The target is the bacterial LexA repressor.

Target sequence: MGRTPAGQTRKRIYEFVRRRLLEGTPPTVREVQQAFGFRAVQTAREHLEALVREGLLAKAPGRARGYYLPPAATPVPTRLVPLVGRVQAGQLTAAIESPEGYLALRSRRPERELFALRVRGDSMSGAGILDGDIVVVRRQRTAEDGEIVVALVGDEATVKRLRRRGRRVELRPENPAFDTIVVAAEEVTILGKVIEVHRYLEHLPLIPAP

Starting binder sequence: NEEEKDYSDEEIRGIFRFFREQLEDLKRQVIEAIQSGAATPEYMKDQREFLRKLLKFSGAMLPKLGRQFLRNQ

All structures and binding outcomes here are computed predictions, not measurements.

Should we worry about what I15N does to binding?

Prediction: Yes, binding worsens. Ile15, in the binder's first helix, rests against Pro208 in the target's C-terminal tail, and with Asn there the model cannot place the binder reliably. A polar amide is probably a poor partner for the proline ring. The starting design remains the reference, the best design so far, on which each step builds.

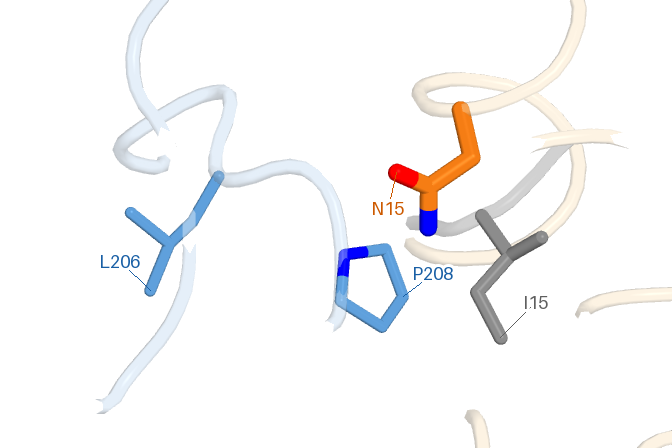
I15N near the target's Leu206 and Pro208, with the old side chain in gray, the new one in orange and target residues in blue. Here and below, any dashes link polar atoms that lie close in one sampled model; the text follows the consensus of the predictions, so the two can differ.

Briefly, what does L54W do to binding?

Prediction: It impairs it greatly, and the change is dropped. Leu54, in the second helix, has no consistent contact with the target, and the Trp variant yields no trustworthy pose. Lost contacts cannot explain this; perhaps the bulky indole crowds its neighbors.

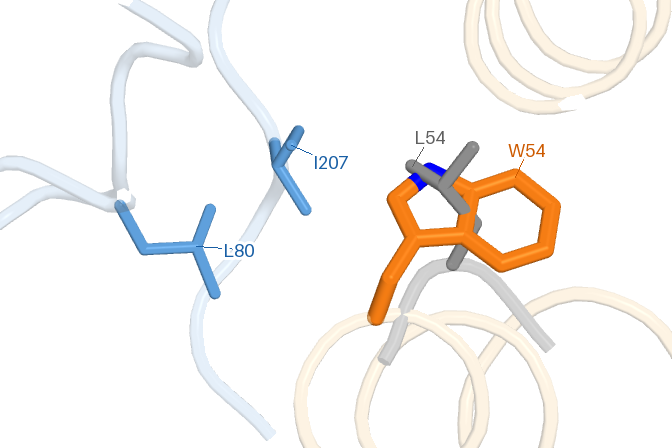
L54W with the target's Leu80 and Ile207.

Does the K53V variant gain or lose affinity?

Prediction: It loses a great deal, so Lys stays. In the second helix, Lys53 lies against the target's Leu80 and forms a salt bridge with its Glu111. Short, uncharged Val cannot make that bridge, a likely reason for the loss, although the variant's pose is too uncertain to inspect.

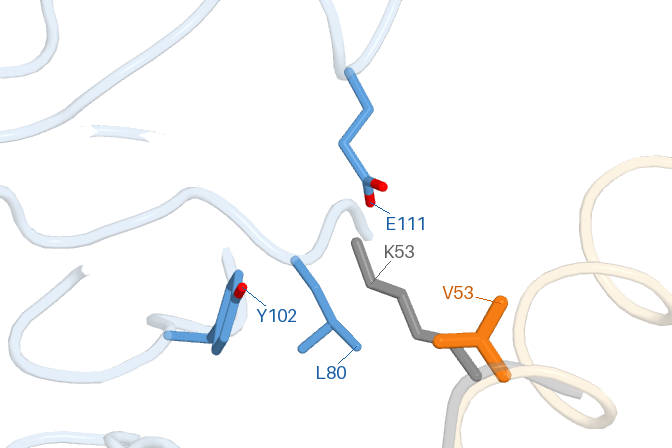
K53V laid onto the earlier pose, with the target's Leu80, Tyr102 and Glu111.

With F57L, would the binder hold the target more firmly?

Prediction: Yes, more firmly, and this becomes the reference. Phe57, in the second helix, touches the target's Leu80, Tyr102, Ile207 and Pro210; Leu keeps only Tyr102 and Pro210. Elsewhere, the binder's Ile15 reaches the target's Ile207 and its Phe50 reaches Arg79, while its Lys53 leaves Leu80. A smaller hydrophobic side chain may let the surrounding surfaces settle together better.

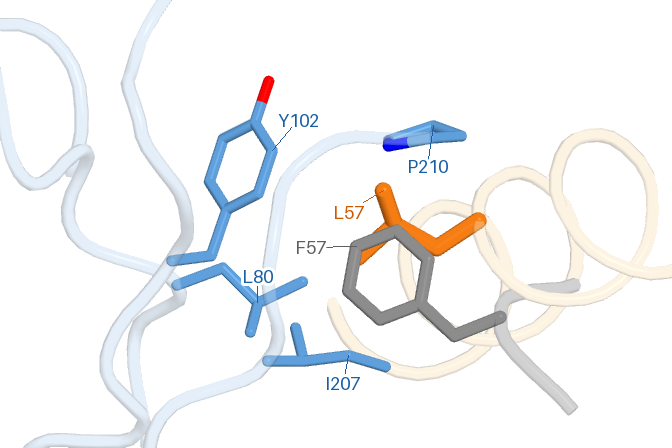
F57L among the target's Leu80, Tyr102, Ile207 and Pro210.

Is Q35F together with L54A any cause for concern?

Prediction: Yes, binding weakens, and neither is kept. Gln35, late in the first helix, has no lasting target contact, whereas Phe meets the target's Leu21 and Gly24. Ala54 gives up Leu's faint touch on the target's Leu80. The binder shifts, gaining contacts with the target's Pro208 and His203, but its Phe18 loses Ala104 and Pro205 and its Ile15 loses Ile207. Either change could be responsible.

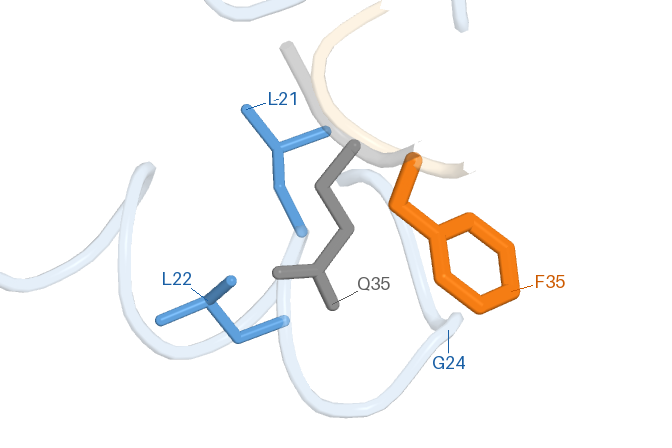
Q35F with the old binder laid onto the new pose, near the target's Leu21, Leu22 and Gly24.

How does Q29S affect binding?

Prediction: Hardly at all, so the reference stands. Gln29, in the first helix, hydrogen-bonds to the target's Thr78, while the shorter Ser only grazes its Pro75. The binder's Tyr43 picks up the target's Thr74 and its Lys53 regains Leu80, as its Phe50 loses Arg79. The hydrogen bond seems dispensable, or else these adjustments offset it.

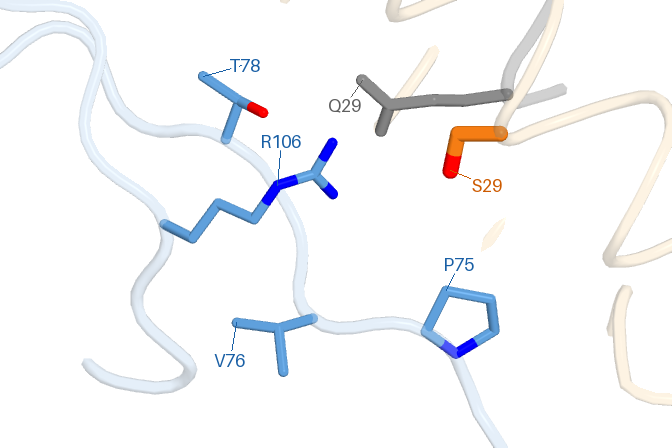
Q29S beside the target's Pro75, Val76, Thr78 and Arg106.

Is affinity gained or lost with G37M?

Prediction: It is lost, and Gly stays. Gly37, in the loop between the binder's helices, brushes the target's Leu22 and Leu69. Met instead lies against the target's Leu21 and Pro26, but the binder's Arg17 loses its hydrogen bond and packing with His203. The turn may need glycine's flexibility, or the new contact may pull the binder out of position.

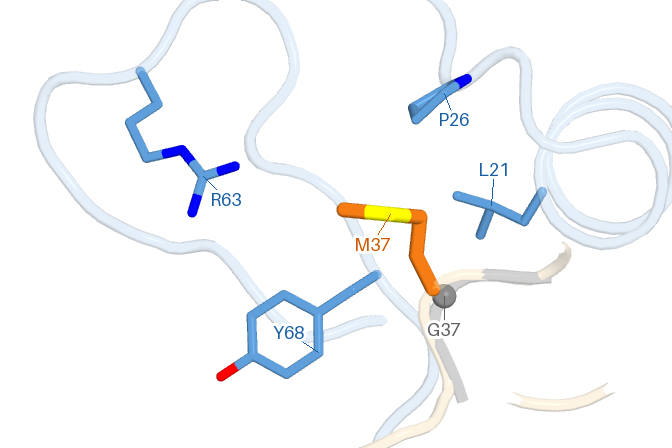
G37M with the old binder laid onto the new pose, near the target's Leu21, Pro26, Arg63 and Tyr68.

Would R17L and L57K together give a firmer hold?

Prediction: No, a far weaker one, with no dependable pose, and both are discarded. Leu cannot supply the side-chain hydrogen bonding of Arg17, which engages the target's His203. Lys57 brings a charge to where Leu sits against the target's Tyr102 and Pro210. Burying that charge could be costly, but this step cannot separate the changes.

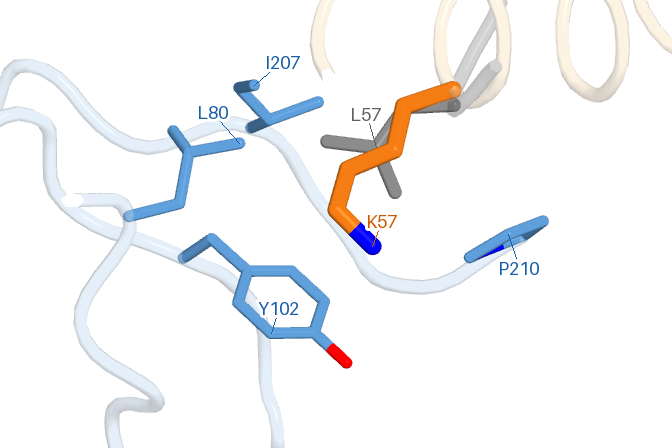
L57K with the target's Leu80, Tyr102, Ile207 and Pro210.

Need we worry about combining I15Q and Q47D?

Prediction: Yes, binding falls sharply, and the reference is unchanged. Ile15 contacts the target's Ile207 and Pro208, while Gln47, in the second helix, just skims its Pro77 and Thr78. The variant cannot be positioned with confidence. An amide at position 15 echoes the first step, though the new charge at 47 may also contribute.

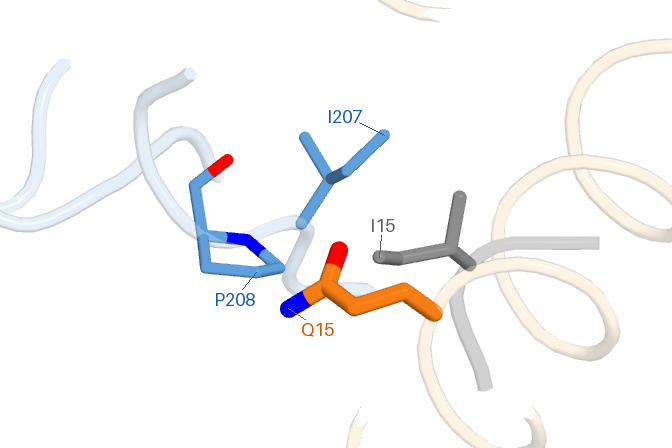
I15Q laid onto the earlier pose, with the target's Ile207 and Pro208.

Briefly, what is the effect of M61F?

Prediction: It improves binding and is carried forward. Met61, in the second helix, touches the target's Ile207 and Pro210. Phe keeps both and adds Pro208. Aromatic rings often stack well against prolines, which plausibly helps on this stretch of the tail.

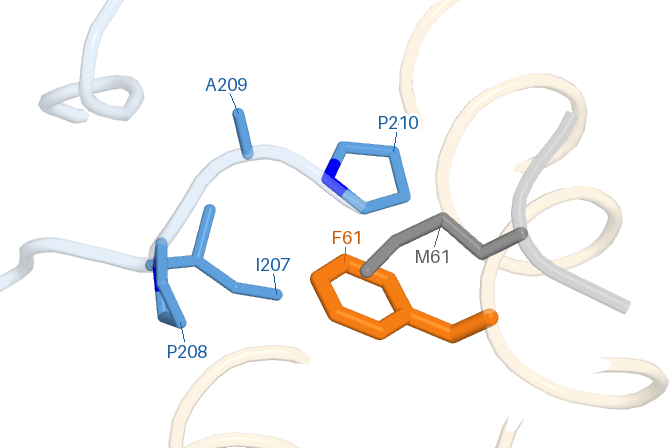
M61F beside the target's Ile207, Pro208, Ala209 and Pro210.

Does pairing F18V with K53Y raise or lower affinity?

Prediction: It lowers it severely, and the pair is set aside. Phe18, in the first helix, spans the target's Ala104, Pro205, Leu206 and Ile207, and Lys53 pairs with the target's Glu111. No reliable pose emerges. Val offers less surface and Tyr lacks the positive charge; the latter recalls K53V, but the blame cannot be divided.

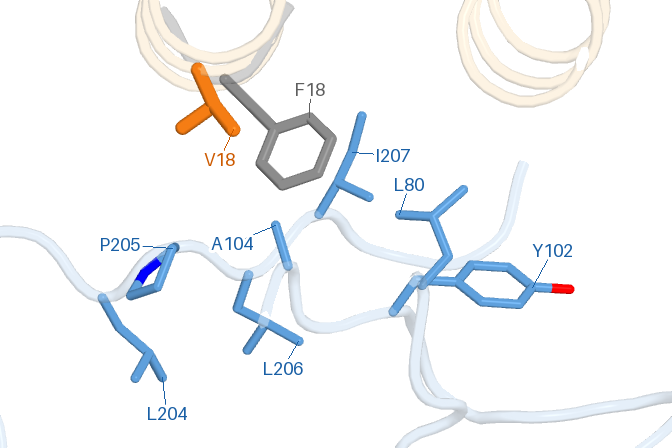
F18V laid onto the earlier pose, with the target's Ala104, Pro205, Leu206 and Ile207.

If the binder carried F61N, would it grip more tightly?

Prediction: No, much less tightly, so Phe remains. Asn61 still touches the target's Pro208 and hydrogen-bonds to its backbone, but gives up Ile207 and Pro210. The binder's Ile15, Arg17 and Phe18 also lose packing against the target's Ile207, His203 and Leu206, respectively. In this setting, the hydrogen bond apparently cannot repay the lost nonpolar contact.

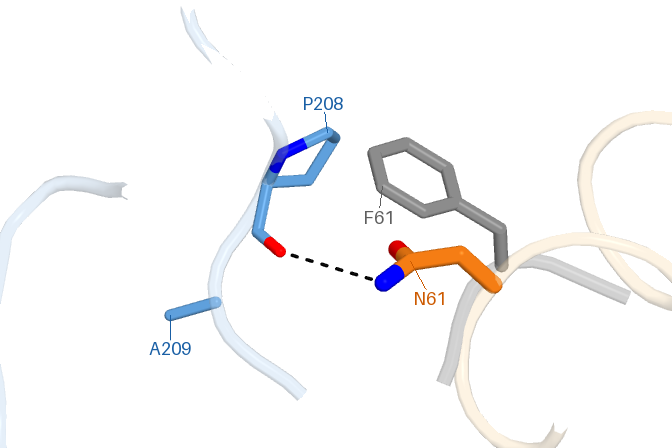
F61N with the old binder laid onto the new pose, near the target's Pro208 and Ala209.

Should F50S give us any concern?

Prediction: Yes, binding is far worse, and the change is rejected. Phe50, in the second helix, covers the target strand at Thr78, Arg79 and Leu80. With Ser, the model finds no convincing placement. A tiny polar side chain presumably leaves that surface uncovered.

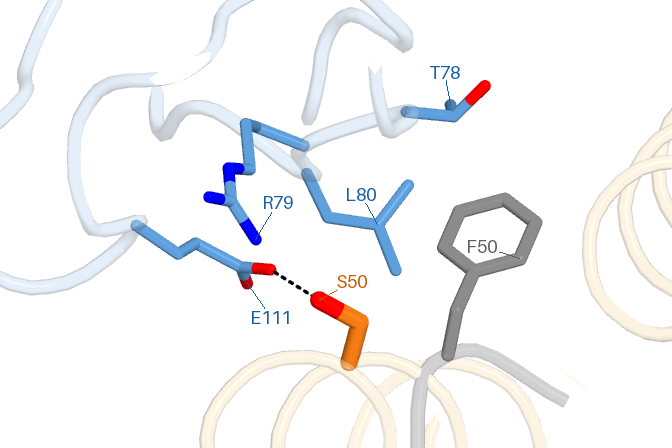
F50S with the target's Thr78, Arg79, Leu80 and Glu111.

In short, what do F18I and F61Y do together?

Prediction: They leave binding about the same and are not adopted. Of Phe18's target partners, Ile keeps only Ile207, and it adds Pro208. Tyr61 trades the target's Ile207 for Ala209. The binder's Phe19 now reaches Pro208 and its Gln22 and Leu54 reach Ile207, while its Ile15, Arg17 and Gln22 lose Ile207, His203 and Ala104, respectively. The tail seems able to repack at little net cost.

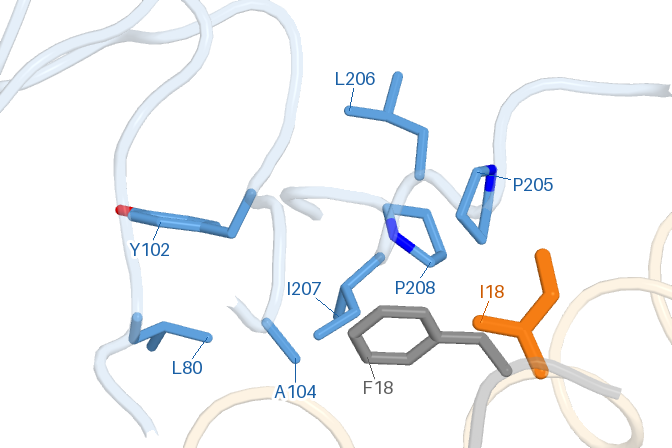
F18I with the target's Ala104, Pro205, Leu206, Ile207 and Pro208.

Does the binder gain or lose affinity with F18K?

Prediction: It loses affinity, and Phe stays. Lys18 gives up all of Phe's target partners and touches only Pro208. The surrounding contacts rearrange as in the previous step, so that rearrangement alone is unlikely to be the cause. A charge probably suits this nonpolar patch poorly.

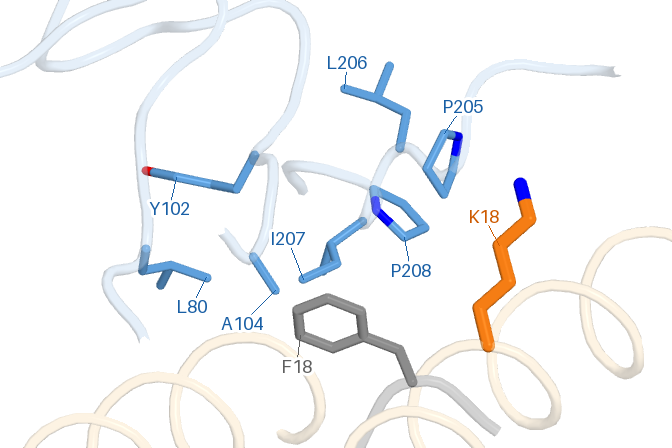
F18K with the target's Ala104, Pro205, Leu206, Ile207 and Pro208.

With F18T and Q22N, would the hold be firmer?

Prediction: Yes, firmer, and the pair enters the reference. Thr18 keeps only the target's Pro205. A turn along the helix, Gln22 rests on the target's Ala104, whereas Asn barely reaches Ala104 and Ile207. The binder's Phe19 gains Pro208, and its Lys53 shifts its packing from Glu111 to Leu80; its Ile15 loses Ile207 and its Arg17 loses packing on His203. These contacts do not readily explain the gain, and neither change can take sole credit.

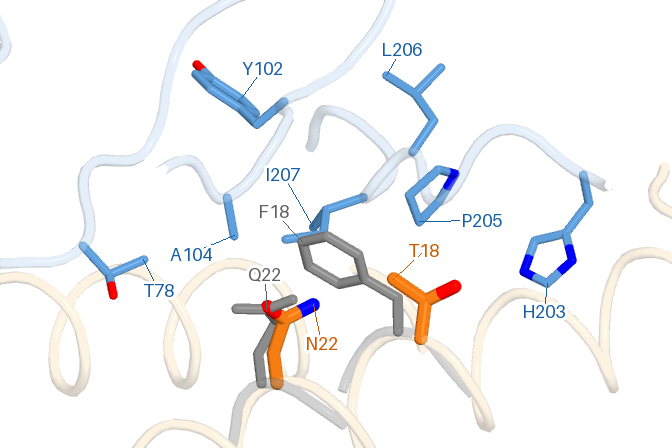
F18T and Q22N with the target's Thr78, Ala104, Pro205 and Ile207.

Is T18I something to worry about?

Prediction: No, it seems to leave binding alone, and Thr is retained. Both side chains rest on the target's Pro205. They share a branched shape, and Thr's hydroxyl appears unnecessary here.

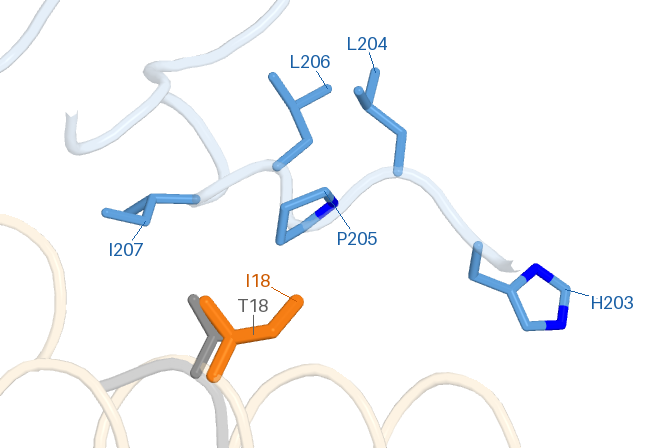
T18I beside the target's His203, Leu204, Pro205, Leu206 and Ile207.

Briefly, how does G14R with F61N affect binding?

Prediction: It improves it, and both are kept. Gly14, in the first helix, has no stable target contact, while Arg reaches the target's His203. Phe61 by now touches only the target's Pro208; Asn preserves that contact and hydrogen-bonds to the backbone of Pro208 and Ala209. F61N alone was very costly earlier, but here the ring has less packing to surrender, which may explain the difference. Arg14 could also be supplying the gain.

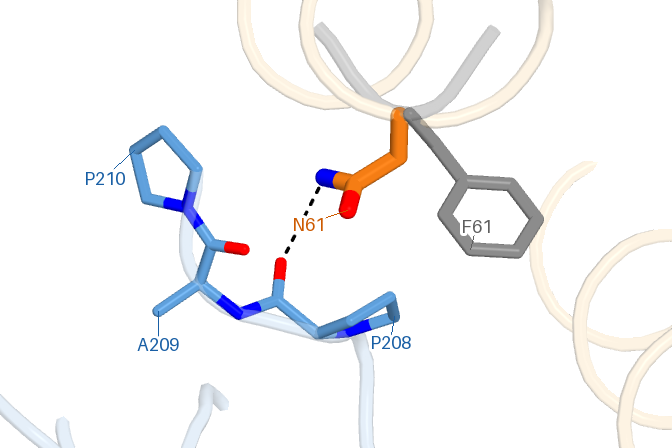
F61N beside the target's Pro208, Ala209 and Pro210.

This design, carrying G14R, F18T, Q22N, F57L and M61N relative to the start, is the best overall. It has a confidently modelled interface and is predicted to bind far better than the starting binder.

Final binder sequence: NEEEKDYSDEEIRRIFRTFRENLEDLKRQVIEAIQSGAATPEYMKDQREFLRKLLKLSGANLPKLGRQFLRNQ

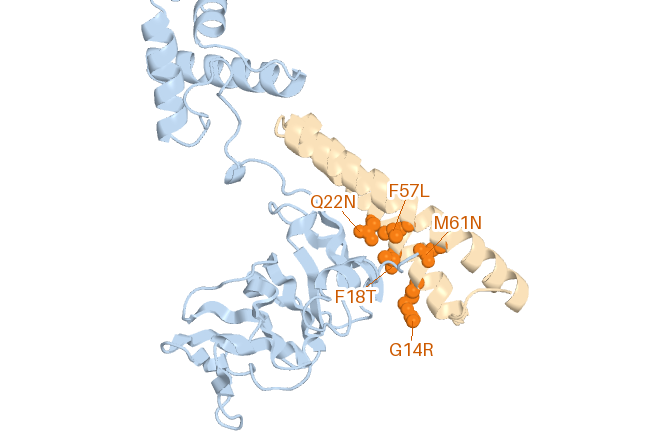
The final complex, with the target in pale blue, the binder in pale orange and side chains that differ from the start as orange spheres.

What, then, does this target want? The predictions favor a binder that covers both its strands and its proline-rich tail. On the strands, they favor a large hydrophobic side chain, Phe50, over the target's Thr78 to Leu80, and a long positive one, Lys53, by its Glu111. The binder's Tyr43, Asp46 and Gln47 extend this surface around the target's Pro77, with Asp46 pairing with Arg79, though none was changed alone.

Along the tail, the predictions favor nonpolar Ile15 against the target's Pro208, with the binder's Phe19 alongside, and Leu over Phe at position 57, against the target's Tyr102, Ile207 and Pro210. Position 18 accepts Thr or Ile when position 22 is Asn. Position 61 depends on context: Phe is favored while it can pack broadly, and backbone-bonding Asn only in the design that also has Arg14, Thr18 and Asn22.

The predictions argue against polar amides at binder position 15, Lys at 18, Met in the turn at 37, a small polar residue at 50, loss of the charge at 53 and great bulk at 54. They also caution against judging a change by its new contacts alone, since a gain at one site can come with losses elsewhere.